Scientist: The target is an isochorismatase-like domain-containing protein from Actinomycetota: MTKTVNSSFYGEPDLDTWLRERGIDAVTVCGISTNHCCETTARMAGNLGYAVRFVLDATVAFDRRGPDGEVVPAETIRRVTAANLHDEFAAVVSTAEVLRPTASTLG

The starting binder is a nanobody, numbered sequentially along its chain: QVQLVESGGGSVQAGGSLRLSCAASGVTDRLFSMGWFRQAPGKQREFVAAIRLRNGNTYYADSVKGRFTITRDNAKNTMYLQMDSLKPEDTAVYYCNARVDEDRYYLYEYWGQGTQVTVSS

Structure prediction before any mutation:
């Protein structure tokens, strides 16, 4: 059986069911590519009711040619993806923010 | 900060029913989800059921699906777990759990003191 989808939530096994049966409420998204699989995963997880962290600097984007023939740089794609996701589907964060000790840990 | 108080535990014969309650108080405006976990002696704490407050969706561990029902009284900020068709393996201390979205990085967890459920064969 072959499937051509841009989301880990459509893959096998059924990830949403697996996570819910274990009481998991939060997901952290990283990987390749920022604006395809990662963005799709973040949007789907957000709609399914998870708390989503999108670790922007732990994703990779590539230059892409638009329908007007103009090349959009990877850095622009990452910025736009971040703006579209932030506070709507996910908290857009950096690796430094995710790894930062809490105030109680630092005291 | 959120405080959780459970009630409704007790002893029952196999096949019987119990209803647990959990009242949440304190700073509850960023409450993300509420749920139940349980721990039998010598075992790890395991998930039982949860409700996502934003949309009301409910989730259950596979071992309790069809037997347990989680509900919430929005007016009283109280969550209930109706436990039907109880089995001896459901014997455990049941803990109310709340998850709160206090910052953009983590869900913070709060726990009740636990209430004993004992199911006799």
């Amino acid at each position: 059986m072959t499937k051509t989808v841009n989301s880990s939530f459509y893959g096998e096994p059924d990830l949403d069911t697996w996570l819910r049966e274990r009481g998991i409420d939060a997901v952290t998204v990283c990987g390749i590519s920022t604006n395809h699989c990662c963005e799709t995963t973040a949007r789907m997880a957000g709609n399914l009711g998870y708390a989503v962290r999108f670790v922007l600097d732990a994703t990779v984007a590539f230059d892409r040619r638009g329908p007007d023939g103009e090349v959009v740089p990877a850095e622009t794609i990452r910025r736009v993806t971040a703006a579209n996701l932030h506070d709507e589907f996910a908290a857009v964060v950096s690796t430094a923010e995710v790894l930062r000790p809490t105030a109680s840990t630092l005291g | 900060q959120v405080q959780l108080v459970e009630s409704g535990g007790g002893s029952v014969q196999a096949g019987g029913s119990l209803r647990l309650s959990c009242a949440a108080s304190g700073v509850t405006d960023r409450l993300f989800s509420m749920g139940w976990f349980r721990q039998a002696p010598g075992k790890q704490r395991e998930f039982v059921a949860a409700i996502r407050l934003r949309n009301g969706n409910t989730y259950y561990a596979d071992s309790v699906k069809g037997r347990f029902t989680i509900t919430r009284d929005n007016a009283k900020n109280t969550m209930y777990l109706q436990m039907d068709s109880l089995k001896p393996e459901d014997t455990a201390v049941y803990y109310c759990n709340a998850r709160v979205d206090e910052d953009r990085y983590y869900l913070y967890e709060y726990w009740g003191q636990g209430t004993q459920v004992t199911v006799s064969s």

Colleague: All structures and outcomes here are computed rather than measured, with each effect resting on how a structure prediction rates the interface.

Scientist: What does S33T+Y59R do to the binder?

Colleague: It is expected to reduce affinity. Ser33 and Tyr59 originally hydrogen-bond to the target's Asp25 and Arg20, respectively, and the mutant has no reliable placement. Arg59 might repel Arg20, though either change could be responsible.

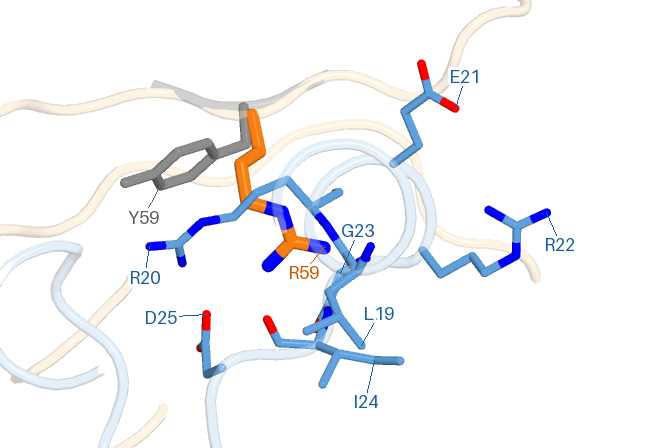
Y59R overlaid on the earlier pose near Arg20 and Asp25, with the old side chain gray, the new one orange and target residues blue. These views use one predicted model apiece and draw its polar contacts as dashes; the description keeps to bonds found in a majority of the models.

Scientist: And F32I+Y59F?

Colleague: Affinity is expected to fall. Phe32 in CDR1 normally lies against target Asp25, Tyr50 and Ala51. Isoleucine removes that ring, while Phe59 lacks tyrosine's hydrogen-bonding hydroxyl. Either loss might explain the mutant's uncertain pose.

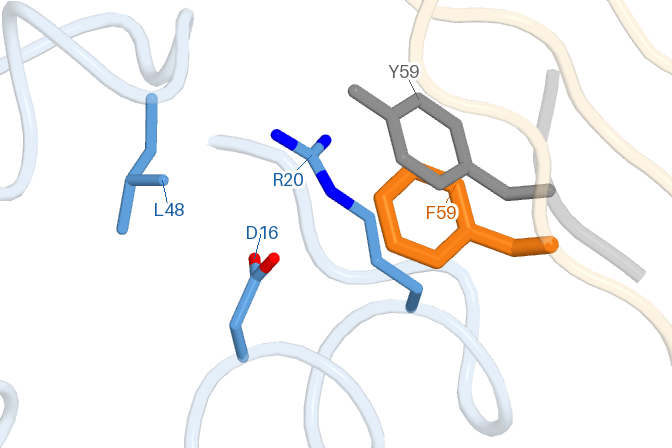
Y59F near target Asp16, Arg20 and Leu48.

Scientist: What about R52Q+R99H?

Colleague: This too is expected to reduce affinity. Arg52 in CDR2 hydrogen-bonds to the target's Gly49 backbone, while Arg99 in CDR3 bonds to its Gly23 backbone and forms a salt bridge with Asp25. Both replacements sacrifice reach and charge, and no dependable pose emerges.

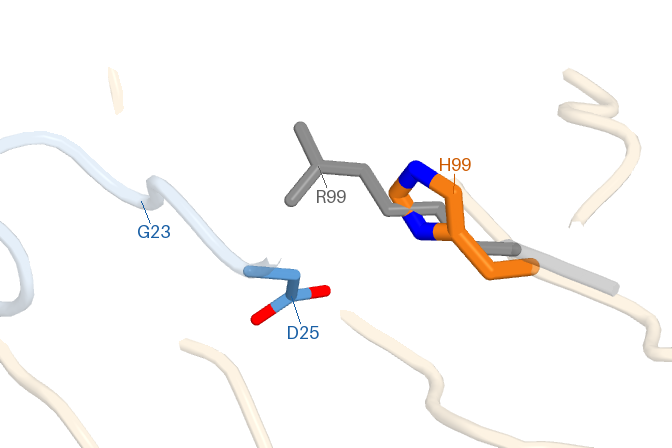
R99H overlaid on the earlier pose near target Gly23 and Asp25.

Scientist: How does M34I+Y106N fare?

Colleague: It is expected to enhance affinity and becomes the baseline. Position 34 has no consistent target contact either way, and position 106 trades a hydrogen bond to the target's Val98 backbone for contact with Thr102. Binder Arg52 gains a salt bridge to target Asp25 and bonds to the Ile24 and Leu48 backbones, so the benefit may be indirect.

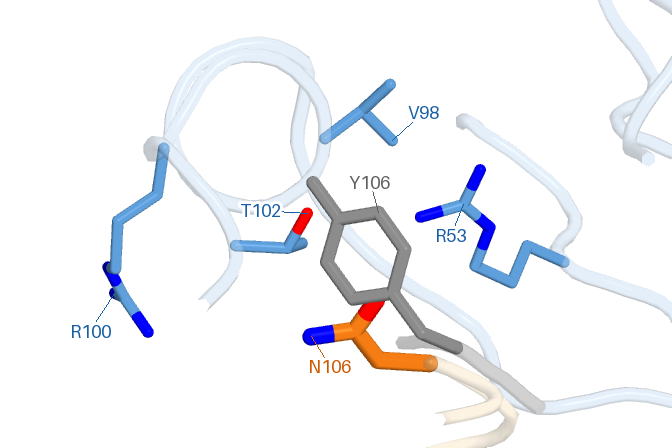
Y106N near target Val98 and Thr102.

Scientist: From that baseline, R104V+Y105F?

Colleague: Expect sharply reduced affinity. Arg104 pairs with target Glu97 and bonds to the Val92 backbone, while Tyr105 covers the target's strand residues Ala51, Val52, Arg53 and Ala91. The mutant cannot be placed reliably. Valine cannot supply arginine's polar bonds, but the lost tyrosine hydroxyl may also matter.

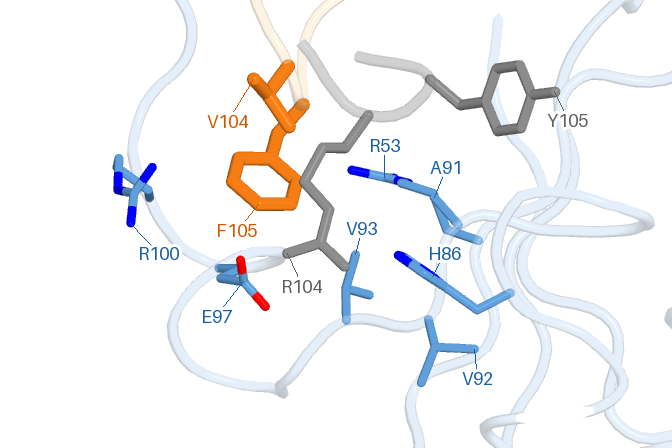
R104V+Y105F overlaid on the earlier pose near target Arg53, Val92 and Glu97.

Scientist: What happens with N106Q+Y110Q?

Colleague: Predicted affinity is essentially unchanged, so the baseline stays. Position 106 leaves target Thr102 and only grazes Arg53 and Arg100, and position 110 loses target Thr105. Binder Arg52 also loses its newly gained bonds, which cautions against crediting them for the earlier improvement.

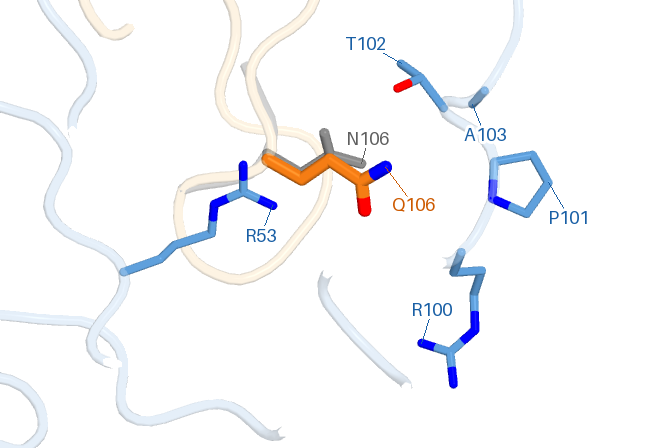
N106Q near target Arg53, Arg100 and Thr102.

Scientist: And F32Y+R52M?

Colleague: That is expected to reduce affinity greatly, and the pose becomes uncertain. Arg52 offers hydrogen bonds to the target's Ile24, Leu48 and Gly49 backbones and a countercharge to Asp25. Methionine can offer neither, while Tyr32 adds a hydroxyl that may fit poorly.

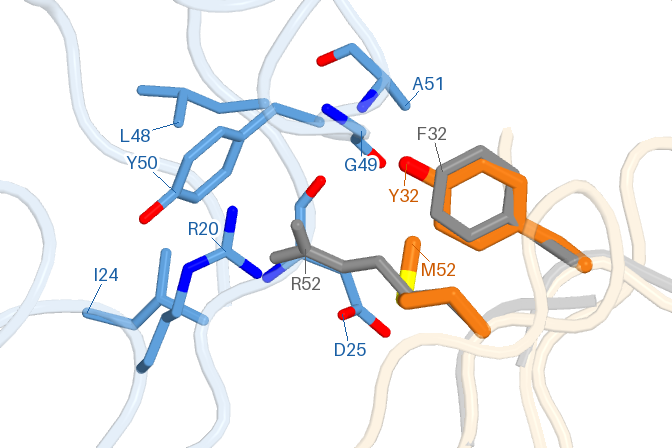
F32Y+R52M overlaid on the earlier pose near target Asp25, Gly49 and Tyr50.

Scientist: How about R52E+Y108W?

Colleague: A large drop in affinity is expected, with no trustworthy placement. Glu52 would put a negative charge where arginine pairs with target Asp25. Tryptophan also adds bulk where Tyr108 only skims target Thr102, Ala103 and Thr105.

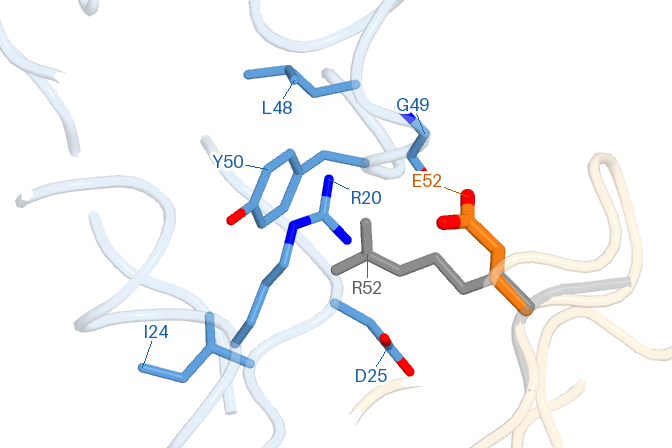
R52E overlaid on the earlier pose near target Ile24, Asp25 and Leu48.

Scientist: What does F32L+Y108K do?

Colleague: It is expected to reduce affinity. Of phenylalanine's target contacts, Leu32 retains only a faint one with Ala51, and Lys108 finds no lasting partner. Binder Leu107 also loses Ala51. New contacts from binder Arg99 and Glu109 to target Met1 apparently do not compensate.

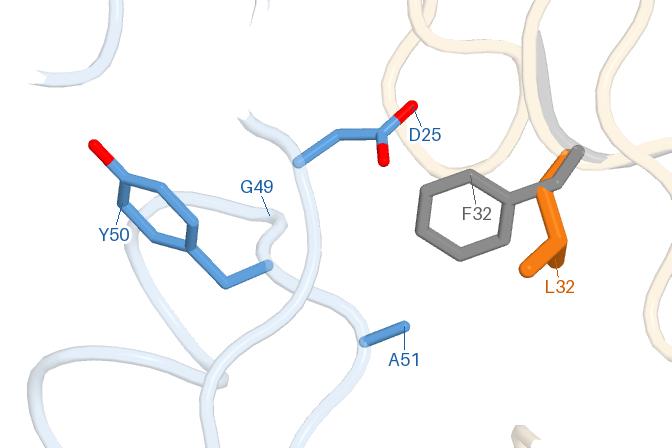
F32L near target Asp25, Tyr50 and Ala51.

Scientist: And F32Y+R99K?

Colleague: Predicted affinity falls steeply, and the placement is unresolved. Lysine keeps the charge but lacks arginine's branched tip, which may be needed to reach target Gly23 and Asp25 together. The extra hydroxyl on Tyr32 could equally be responsible.

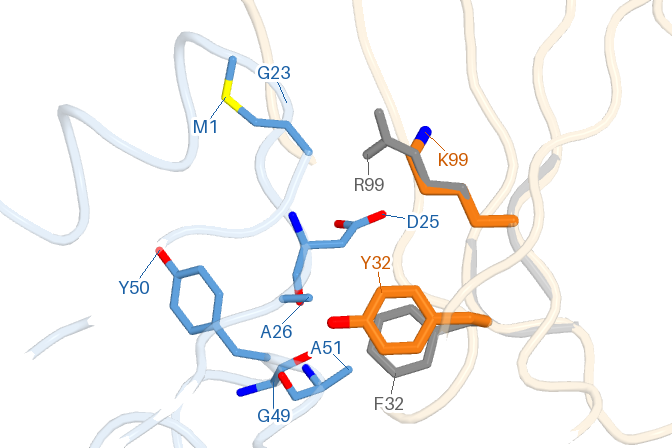
F32Y+R99K overlaid on the earlier pose near target Gly23, Asp25 and Tyr50.

Scientist: What about F32Y+Y105L?

Colleague: The pair is expected to reduce affinity sharply, leaving no credible pose. Both original rings touch target Ala51, and leucine may cover that strand less well than flat Tyr105. Again, the effect of Tyr32 cannot be separated.

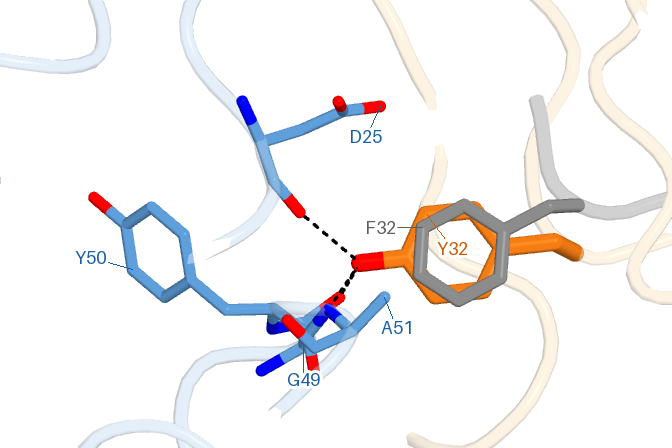
F32Y near target Asp25, Tyr50 and Ala51.

Scientist: How does T58P+E102L turn out?

Colleague: Enhanced affinity is expected, making this the baseline. Position 58, previously without a consistent partner, gains a backbone hydrogen bond to target Arg20, while binder position 102 remains unengaged. Binder Tyr59 now bonds to target Asp25 and touches Gly23, and binder Arg104 trades its bond to target Val92 for a salt bridge with Asp87. Proline may steady CDR2, though neither change is isolated.

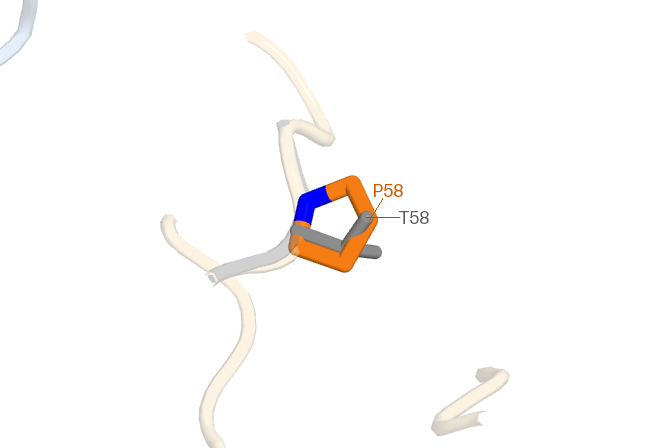
T58P in the binder, with no target residue close enough to draw.

Scientist: From there, F32N+N106L?

Colleague: This is expected to reduce affinity. Asn32 only brushes target Asp25 and Ala51, and Leu106 cannot keep the hydrogen bond that Asn106 makes to target Arg53 in this baseline. Both losses plausibly contribute.

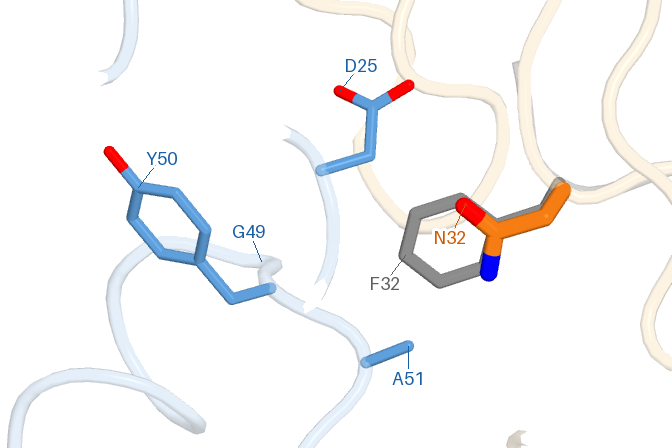
F32N near target Asp25, Tyr50 and Ala51.

Scientist: And F32Q+R52M+N106S?

Colleague: Much lower affinity is expected, and the pose is unreliable. The binder gives up the Phe32 ring and Arg52's salt bridge to target Asp25, while the shorter Ser106 may not reach target Arg53.

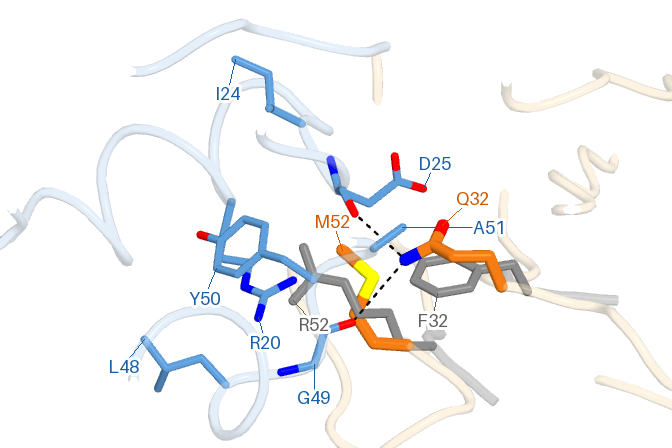
F32Q+R52M near target Asp25, Leu48 and Tyr50.

Scientist: What comes of R54K+D103E+Y108Q?

Colleague: It is expected to enhance affinity and becomes the baseline. The changed residues don't explain why: Lys54 loses a bond to the target's Tyr50 backbone and just grazes Gly46, Gln108 loses target Ala103, and binder position 103 stays unengaged. CDR3 may sit better, since its Arg104 returns from target Asp87 to Val92 and Glu97, and its Tyr105 regains target Ala51, although Asn106 loses its bond to target Arg53.

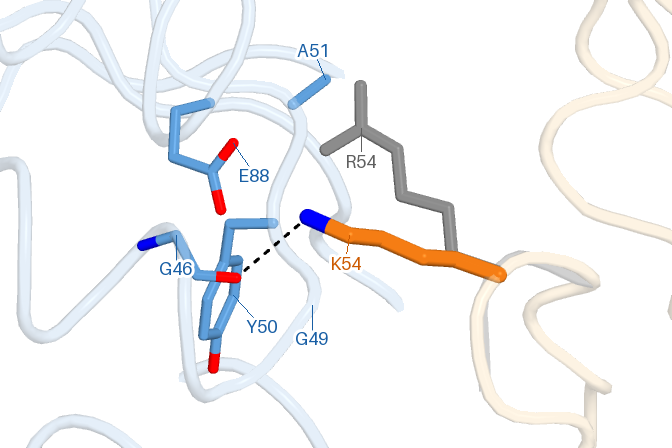
R54K near target Gly46 and Tyr50.

Scientist: How about R99Y+L107F+Q108E?

Colleague: Expect greatly reduced affinity, with no dependable placement. Tyr99 cannot replace the salt bridge to target Asp25, and Phe107 may crowd the spot where leucine meets target Ala51. Gln108 has no regular contact to lose.

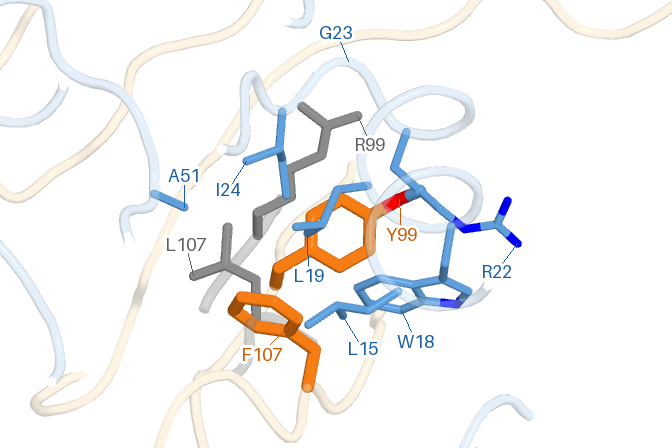
R99Y+L107F near target Arg22, Gly23 and Ala51.

Scientist: And F32G+Y105R+N106I?

Colleague: Affinity is expected to drop sharply, and the pose is uncertain. Both rings over target Ala51 disappear, and Arg105 could repel target Arg53. Asn106 touches the target only lightly in this baseline, so replacing it may matter less.

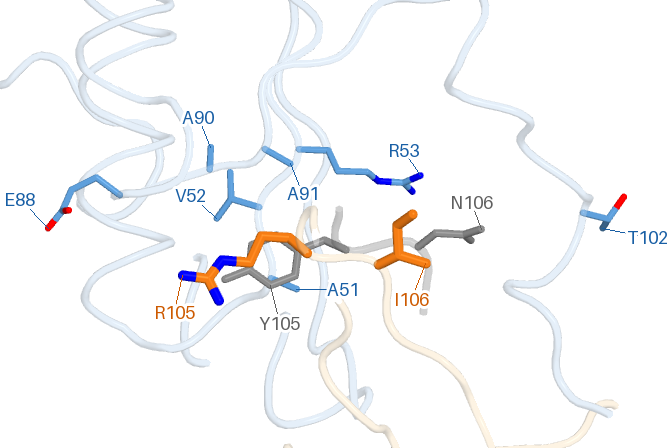
Y105R+N106I near target Ala51, Arg53 and Thr102.

Scientist: What does F32W+Y105I do?

Colleague: It is expected to reduce affinity greatly. Yet Trp32 keeps phenylalanine's partners, Ile105 merely exchanges target Val52 for Ala90, and binder Asp62 stops resting against target Glu21. These contacts don't explain so large a loss, though poorer shape matching might.

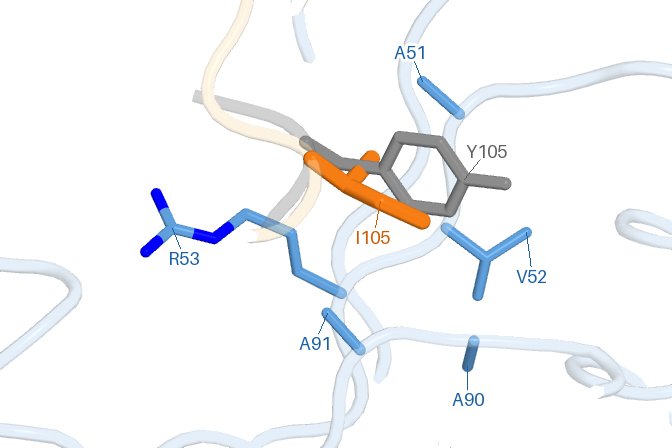
Y105I near target Ala51, Val52, Arg53 and Ala90.

Scientist: Which design is best overall?

Colleague: The one carrying M34I+R54K+T58P+E102L+D103E+Y106N+Y108Q. Its predicted affinity is far above the starting design's, and its modelled interface is moderately confident. Its sequence is: QVQLVESGGGSVQAGGSLRLSCAASGVTDRLFSIGWFRQAPGKQREFVAAIRLKNGNPYYADSVKGRFTITRDNAKNTMYLQMDSLKPEDTAVYYCNARVDLERYNLQEYWGQGTQVTVSS

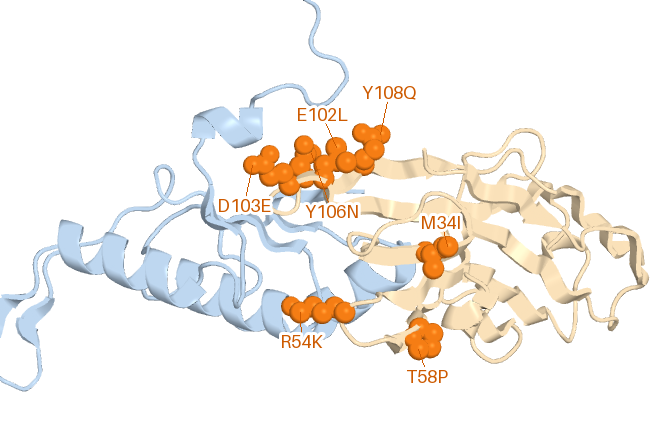
The final complex, with the target pale blue, the binder pale orange and the changed side chains as orange spheres.

Scientist: So what does this target want from a binder?

Colleague: The predictions favor surrounding target Asp25 with positive charges and hydrogen-bond donors. Binder Arg52 and Arg99 pair with it while bonding to nearby loop backbones, and Ser33 and Tyr59 add hydrogen bonds. They also favor binder Phe32, Tyr105 and Leu107 as aromatic and aliphatic cover around target Ala51, with binder Arg104 reaching target Glu97. In the framework, Phe47 lies along target Glu21 to Gly23, and Lys65 pairs with Glu21.

They argue against replacing binder Phe32, Arg52, Arg99 or Tyr105, even with similar residues. Every mutant that does so lowers predicted affinity, though always alongside other changes. The predicted gains come from keeping that core and varying positions at or beyond the edge of the interface.